The binder covers a patch of bacterial ribonuclease H where a stretch of β-strands meets neighbouring helices, a surface that mixes nonpolar side chains with charged ones. The binder is a nanobody (VHH) of 121 residues, numbered sequentially along its chain rather than by an antibody scheme. All structures and binding outcomes described here are computed predictions, with no experimental measurement behind them.

Target sequence: MKEVTIYTDGACSGNPGPGGWGAVLIYGDKRKELSGAEPSTTNQRMEITAAIAALRVLKEPCRVHLYSDSAYLVNAFRQGWLARWERNGWLTVKKQPVENQDLWRELLQVASRHQVEWLKVKGHSDNPENNRCDELARAAIAALRRQEIPSS

Starting nanobody sequence: QVQLVESGGALVQPGGSLRLSCAASGFTSSILAMRWYRQAPGKEREWVAGILLRYGVTSYEDSVEGRFTISRDDARNTVYLQMNSLKPEDTAVYYCAAEAPTRGGQFYDYWGQGTQVTVSS

The predicted pose of the binder on its target:
């Protein structure tokens, strides 16, 4: 089974607002950068989307070490939030529908193809790959804004 | 009814080019990814190339990178595989696959029937 290291990050100018995501995939001597943007989204949605996209490009089952500075993303796996939500019908402790269920369900399915270890990168770290993901996300937002045509 | 229809397979000489097409129809939800696979006689099916349709992110197997290009035409709901500098080892049945959600929220891989590519002098 191939071993892959993945870094992801999401960014958003507002909540909601234009957002982007970036990812860096590393295995052996190979390195690949991915990014994308959306005109109206949230930071939390871009954090989840980055992980989905990075895992979806993998061509075969892998052992994945996935790093994110998002406690929202990492703790959903490490603290068992997703397991509880699947069991209780996707409700918060206050009996409200869980936000971002569409993306969480998609992430669970794509992640189930692999052996994923979810790892936290310290915020404001000197980790160059996490910093690169932030750059990719922000560049994707900037590129989207340059392409925007005023709505009629 | 969900359907993927591949076309473009042919007999070509080494060094030649072909373009395969995969036309998708009947999908009720957005297709998330389209992928090309191939299977030579007596071998396991192997992944060749893929595209994440929402963001246009492409990826390729090492042996075809630089020679093959995956692309799409949203107006015709079609994905292409442009195959250049063909070699005898590219001989295979080529399959198109689509990853898409069902109404129940599960994700399925839908497959076409395949198109034969033969590279031979």
């Amino acid at each position: 089974m191939k071993e892959v290291t993945i870094y992801t990050d999401g960014a958003c100018s507002g909540n909601p607002g234009p957002g982007g995501w970036g990812a860096v995939l590393i295995y052996g001597d190979k390195r690949k950068e991915l990014s994308g943007a959306e005109p109206s989204t949230t930071n939390q949605r871009m954090e989840i989307t980055a992980a989905i996209a990075a895992l979806r490009v993998l061509k075969e089952p892998c052992r994945v070490h996935l790093y994110s500075d998002s406690a929202y993303l990492v703790n959903a796996f490490r603290q068992g939030w997703l397991a509880r939500w699947e069991r209780n019908g996707w409700l918060t402790v206050k009996k409200q529908p869980v936000e971002n269920q569409d993306l969480w369900r998609e992430l669970l399915q794509v992640a189930s193809r692999h052996q994923v270890e979810w790892l936290k990168v310290k915020g404001h770290s000197d980790n160059p790959e996490n910093n690169r993901c932030d750059e990719l996300a922000r560049a994707a937002i900037a590129a989207l804004r340059r392409q925007e045509i005023p709505s009629s | 009814q969900v359907q993927l229809v591949e076309s473009g397979g042919a007999l070509v000489q080494p060094g030649g080019s072909l373009r395969l097409s995969c036309a998708a129809s009947g999908f009720t939800s957005s297709i998330l990814a389209m992928r090309w696979y191939r299977q030579a006689p007596g071998k396991e099916r192997e992944w060749v190339a893929g595209i994440l349709l929402r963001y246009g992110v492409t990826s390729y197997e090492d042996s075809v990178e630089g020679r093959f290009t995956i692309s799409r035409d949203d107006a015709r709901n079609t994905v292409y595989l442009q195959m250049n500098s063909l070699k005898p080892e590219d001989t295979a049945v080529y399959y198109c696959a689509a990853e898409a959600p069902t109404r129940g929220g599960q994700f399925y891989d839908y497959w076409g029937q395949g198109t034969q590519v033969t590279v031979s002098s």

Each mutant is made from the current lead, meaning the best design so far, and is compared with it. The starting nanobody is the first lead.

The binder is first modified through E99A, and its predicted affinity for the target falls steeply. Glu99, in CDR3, forms salt bridges with Arg56 and Arg113 on the target's helices. Alanine has neither the charge nor the reach to engage these arginines, and the mutant cannot be placed reliably on the target. Loss of the charge pairing is the likely cause.

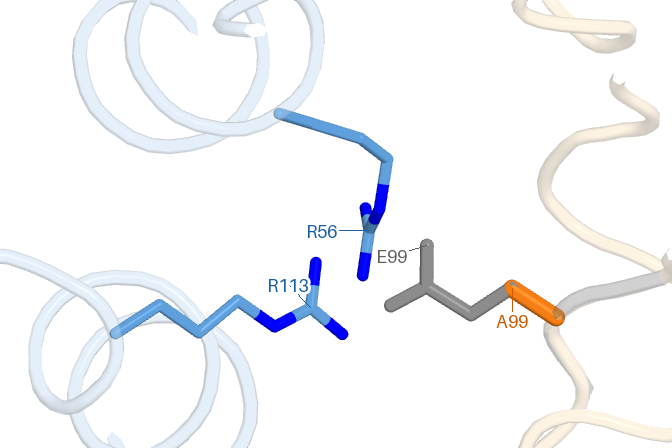
E99A laid onto the current lead's pose beside target Arg56 and Arg113, with the old side chain gray, the new one orange and target residues blue, as in all close-ups. Each close-up shows one of several predicted models, with close polar atoms joined by dashes; the text follows the consensus of the predictions, so the two can differ.

When it comes to Q106E, predicted binding stays about where it was. Gln106 of CDR3 only grazes target Gln109, and glutamate does the same. The added charge seems to matter little at so marginal a contact, and the mutation is not kept.

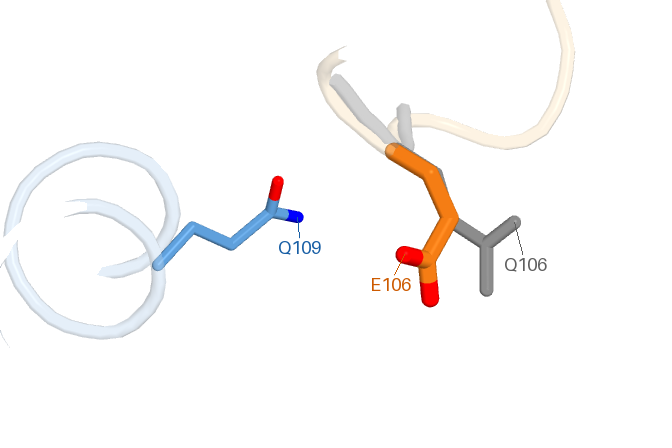
Q106E, shown with target Gln109.

Under L52D, modelled binding to the target is far worse. Leu52 of CDR2 rests against Ala53, Arg56 and Val57 on a target helix, whereas the aspartate mutant has no well-defined bound position. Although an arginine is nearby, this patch is largely nonpolar, and burying a carboxylate against it is probably costly.

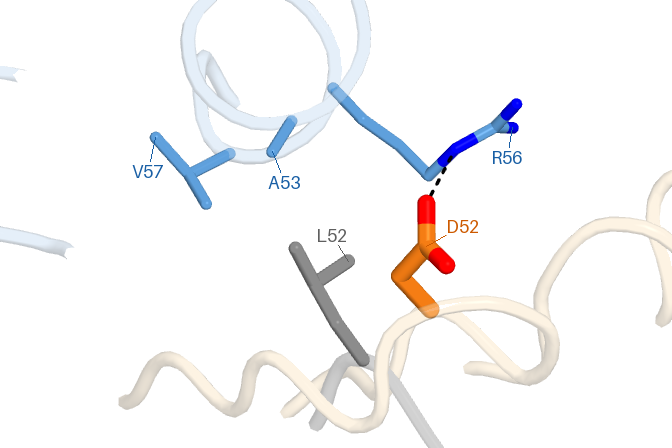
L52D, shown with target Ala53, Arg56 and Val57.

The result for T58W is that predicted binding deteriorates sharply. Thr58 of CDR2 makes a backbone hydrogen bond to Lys32 in a target strand, and with tryptophan no dependable complex emerges. A backbone bond does not require a particular side chain, so the contacts do not explain the loss. One possibility is that replacing a small, β-branched residue with a bulky ring disturbs the local main chain.

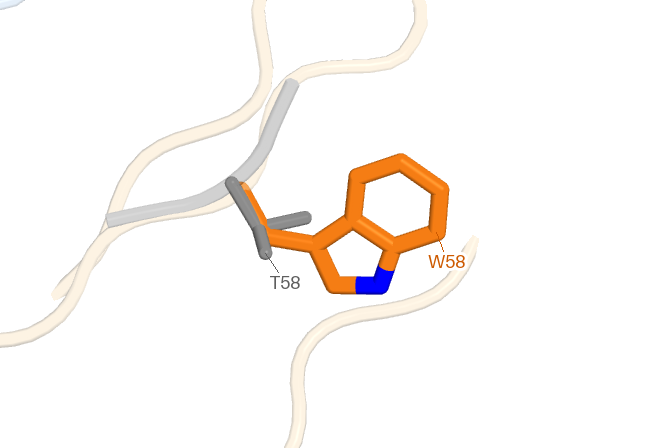
T58W laid onto the current lead's pose, with no target residue near enough to draw.

The consequence of L32Y is greatly weakened binding in the prediction. Leu32 of CDR1 lies against target Arg56, which binder Leu52 and Glu99 also engage. The tyrosine mutant finds no convincing fit, which suggests that there is too little room around this arginine for an aromatic ring.

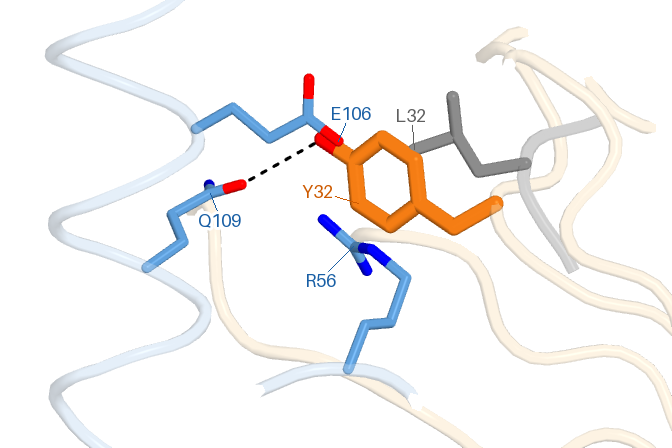
L32Y, shown with target Arg56, Glu106 and Gln109.

If L32W is made, the current lead is expected to remain the better binder by a wide margin. Tryptophan keeps the leucine's contact with target Arg56 and also reaches Glu106. Elsewhere, binder Ala33 comes to rest on target Arg56, and binder Phe107 on target Arg113. Added contacts thus need not mean a better predicted interface: as with tyrosine, the bulk may be hard to accommodate.

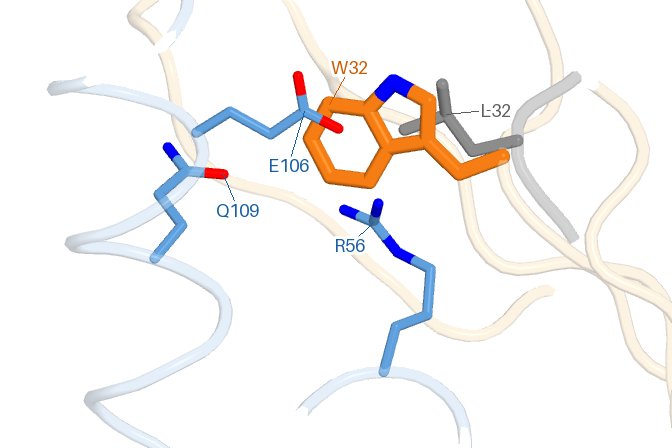
L32W, shown with target Arg56, Glu106 and Gln109.

The binder is next modified through E99Q, and its computed affinity drops heavily. Glutamine is close to glutamate in size and can still form hydrogen bonds, but it cannot reproduce the salt bridges to target Arg56 and Arg113, and the mutant's placement is uncertain. Together with E99A, this points to the negative charge as the property that matters at binder position 99.

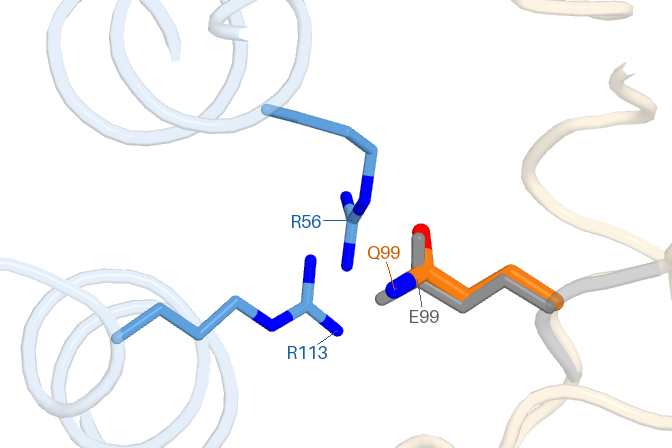
E99Q laid onto the current lead's pose, with target Arg56 and Arg113.

As for L52F, predicted binding gets much worse. Phenylalanine preserves the nonpolar character with which binder Leu52 meets target Ala53, Arg56 and Val57, yet no reliable bound arrangement results. Hydrophobicity alone therefore appears insufficient, and the site may suit the branched shape of leucine better than a larger, flat ring.

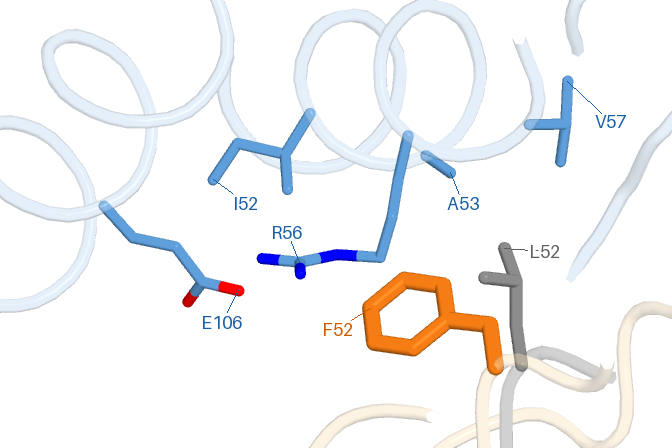
L52F, shown with target Ile52, Ala53, Arg56, Val57 and Glu106.

Under Y55N, binding is predicted to be far poorer. Tyr55 of CDR2 lies across target Trp21, Gly36, Glu38 and Thr49, where strands meet helix, and hydrogen-bonds to Glu38. Asparagine can form hydrogen bonds but is too small to cover this surface, and the mutant has no clear position on the target. The ring's broad packing is probably an important part of what is lost.

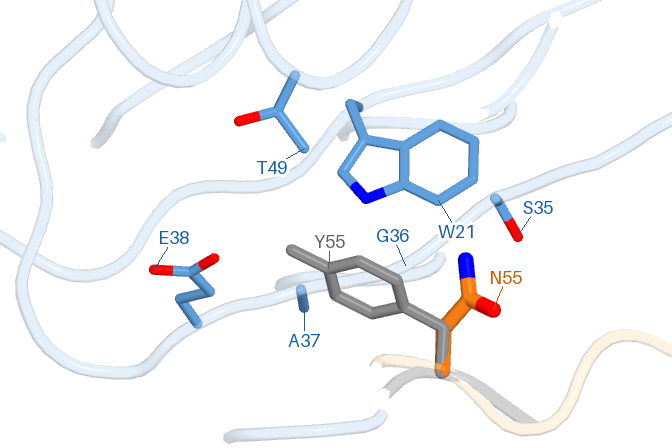
Y55N laid onto the current lead's pose, with target residues including Trp21, Gly36, Glu38 and Thr49.

The finding for G105L is that modelled binding holds roughly steady. Gly105 of CDR3 makes only glancing contact with target Gln109, and so does leucine. The larger side chain apparently finds nothing to clash with and little to gain, and the current lead keeps its glycine.

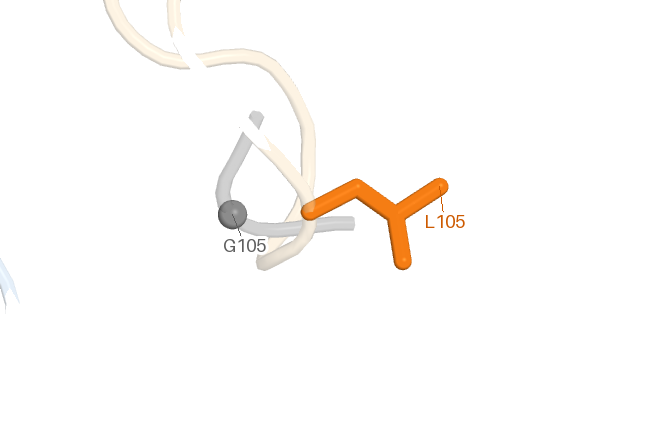
G105L, with the current lead laid onto the mutant's pose and no target residue near enough to draw.

The predicted consequence of L53I is strengthened binding. Neither leucine nor isoleucine at this CDR2 position keeps a lasting contact with the target, so the contacts do not account for the gain. The residue sits between binder Leu52 and Arg54, which both touch the target, and β-branching might favor a loop shape that presents them well. The mutant becomes the current lead, and Ile53 is carried forward.

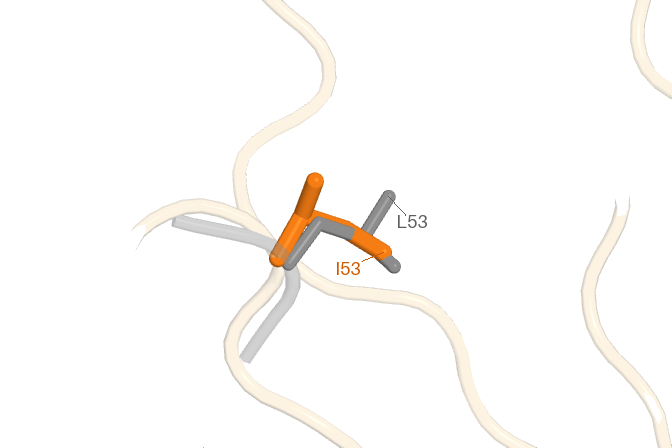
L53I, with no target residue near enough to draw.

If R54Y is introduced, the current lead is predicted to bind far better than the mutant. Arg54 of CDR2 forms a salt bridge with target Glu38, the same strand residue that accepts a hydrogen bond from binder Tyr55. With tyrosine at position 54 the complex is poorly defined, plausibly because a neutral ring cannot replace the positive charge.

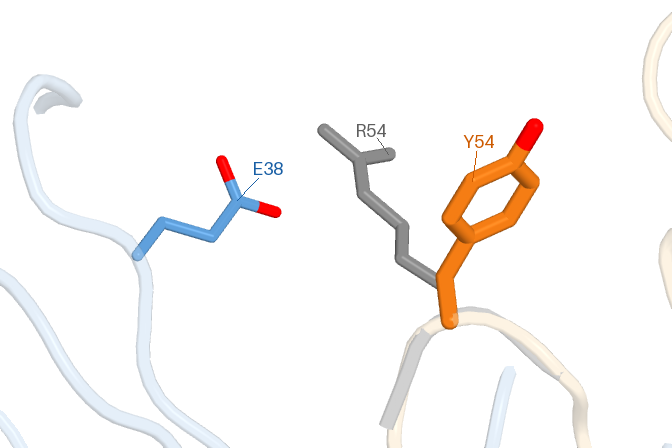
R54Y laid onto the current lead's pose, with target Glu38.

The binder is then modified through L32A, and its predicted affinity rises. Alanine still touches target Arg56, as leucine did, and the neighbouring binder Ala33 now does so too, while binder Phe107 stops packing against target Gln109. The Ala33 contact also appears with L32W, so it is unlikely to be the whole explanation. Taken together, the mutants at position 32 suggest that a small side chain lets CDR1 settle more comfortably against the arginine. This mutant, carrying Ala32 and Ile53, becomes the current lead.

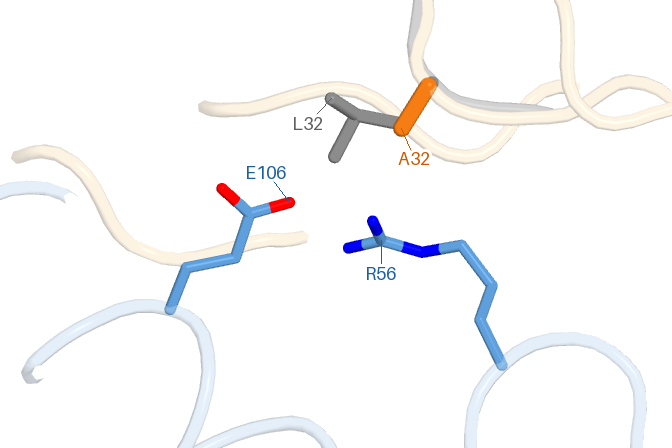
L32A, shown with target Arg56 and Glu106.

When it comes to R54S, computed binding gets much worse. Serine is short and uncharged, and it gives up the salt bridge to target Glu38 without forming any persistent contact in its place. Binder Ala33 also loses its contact with target Arg56, which hints that the effect spreads beyond CDR2.

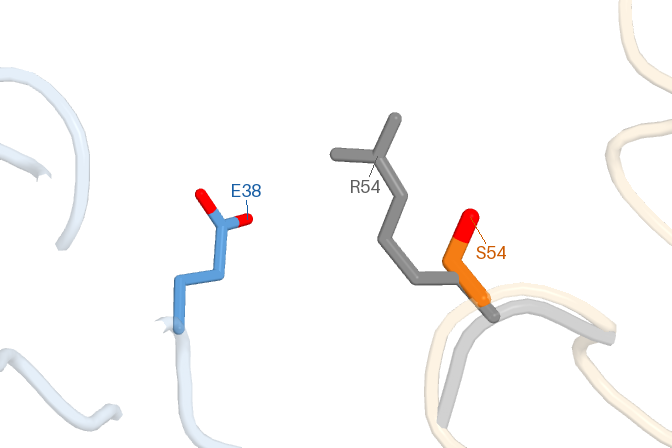
R54S, shown with target Glu38.

Under R54N, predicted binding is worse. Asparagine likewise forfeits the salt bridge to target Glu38 and holds no stable contact of its own. The decline is smaller than with serine, perhaps because binder Ala33 stays against target Arg56. Every replacement tried at position 54 is neutral and fares worse than arginine, consistent with a need for a positive charge that can reach the glutamate.

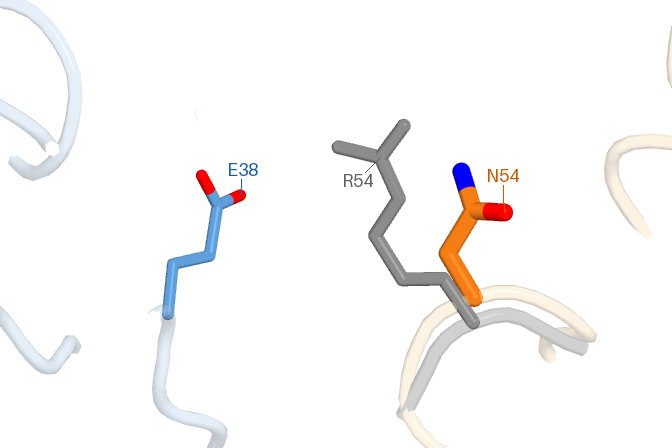
R54N, shown with target Glu38.

The result for Y55N, now made alongside Ala32 and Ile53, is that predicted binding again deteriorates severely. The tyrosine's packing against target Trp21, Gly36, Glu38 and Thr49 and its hydrogen bond to Glu38 give way to a complex that cannot be modelled with confidence. The gains at other positions do not appear to lessen the dependence on this residue.

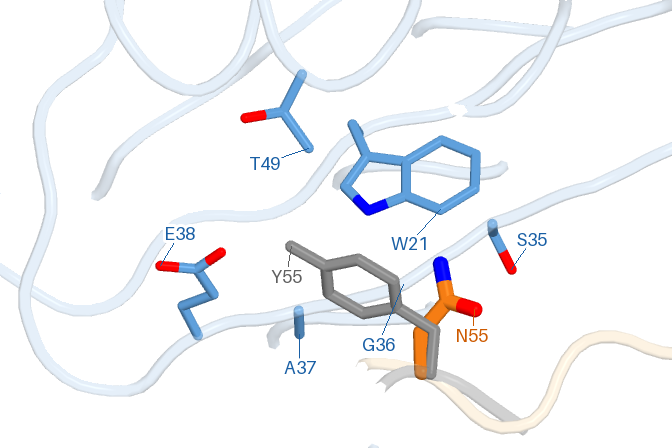
Y55N laid onto the pose of the lead carrying Ala32 and Ile53, with target residues including Trp21, Gly36, Glu38 and Thr49.

The consequence of Y55K is much weaker modelled binding. Lysine could in principle pair with target Glu38, the tyrosine's hydrogen-bond partner, but the mutant adopts no trustworthy binding mode. A flexible, charged chain is probably a poor substitute for a flat ring over target Trp21, Gly36 and Thr49, in keeping with the asparagine results.

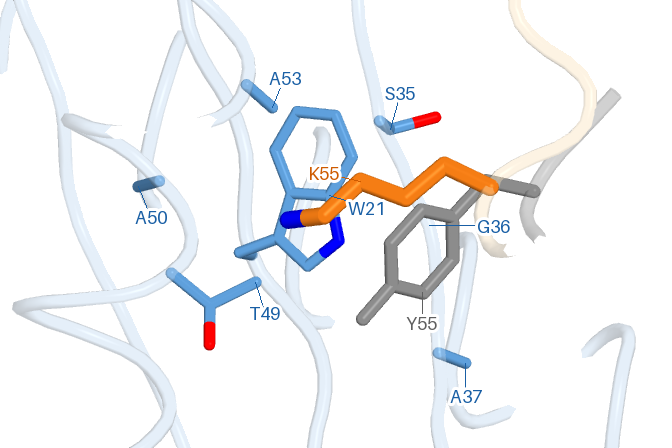
Y55K laid onto the current lead's pose, with target residues including Trp21, Gly36, Thr49 and Ala53.

If F107D is made, the current lead is expected to stay far ahead as a binder. In that lead, Phe107 of CDR3 lies against target Glu106 and makes a backbone hydrogen bond to Gln109. Aspartate instead packs against target Gln109 and forms a salt bridge with Arg113, while binder Gly105 loses the backbone hydrogen bond that it makes to Gln109 in the current lead. The new salt bridge seems not to repay the lost ring packing and backbone bonds, and a carboxylate near target Glu106 may also be repelled.

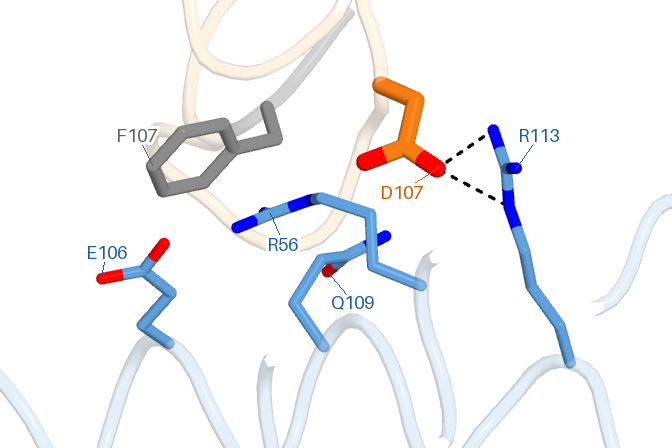
F107D, shown with target Arg56, Glu106, Gln109 and Arg113.

The best design overall is the starting nanobody with L53I and L32A, and it is predicted to bind far better than the start, with a confidently modelled interface.

Final nanobody sequence: QVQLVESGGALVQPGGSLRLSCAASGFTSSIAAMRWYRQAPGKEREWVAGILIRYGVTSYEDSVEGRFTISRDDARNTVYLQMNSLKPEDTAVYYCAAEAPTRGGQFYDYWGQGTQVTVSS

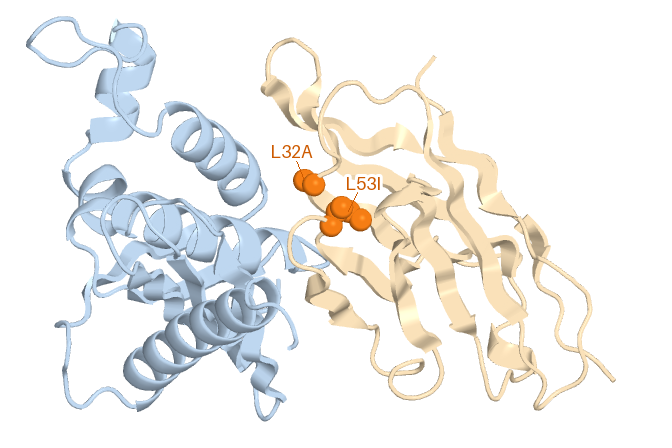
The whole final complex, with the target pale blue, the binder pale orange and the side chains that differ from the start, Ala32 and Ile53, as orange spheres.

The predictions favor a binder that engages both the helical surface around target Arg56 and the strand surface around target Glu38. On the helices, they favor a negative charge at binder position 99, where glutamate pairs with target Arg56 and Arg113, and a leucine-sized aliphatic side chain at binder position 52. They also favor a small residue at binder position 32, and phenylalanine over aspartate at 107. On the strands, they favor a long, positive side chain at binder position 54, supplied by arginine, and a ring that both packs and hydrogen-bonds at 55, supplied by tyrosine. Isoleucine is preferred to leucine at binder position 53, although it has no lasting contact with the target.

Other contacts complete the modelled interface but are untested by mutation: binder Arg35 with the backbone of target Arg56, binder Val57 with target Trp21 and Leu34, and framework Trp47 and Asp62 with target Lys59 and Lys30, respectively. Binder positions 105 and 106 tolerate the mutations tried in the starting design, without benefit. The predictions disfavor neutralizing binder Glu99 or Arg54, removing the ring of Tyr55, placing aspartate at 52 or 107, and introducing bulky aromatic residues at 32, 52 or 58, even where such a change adds new contacts.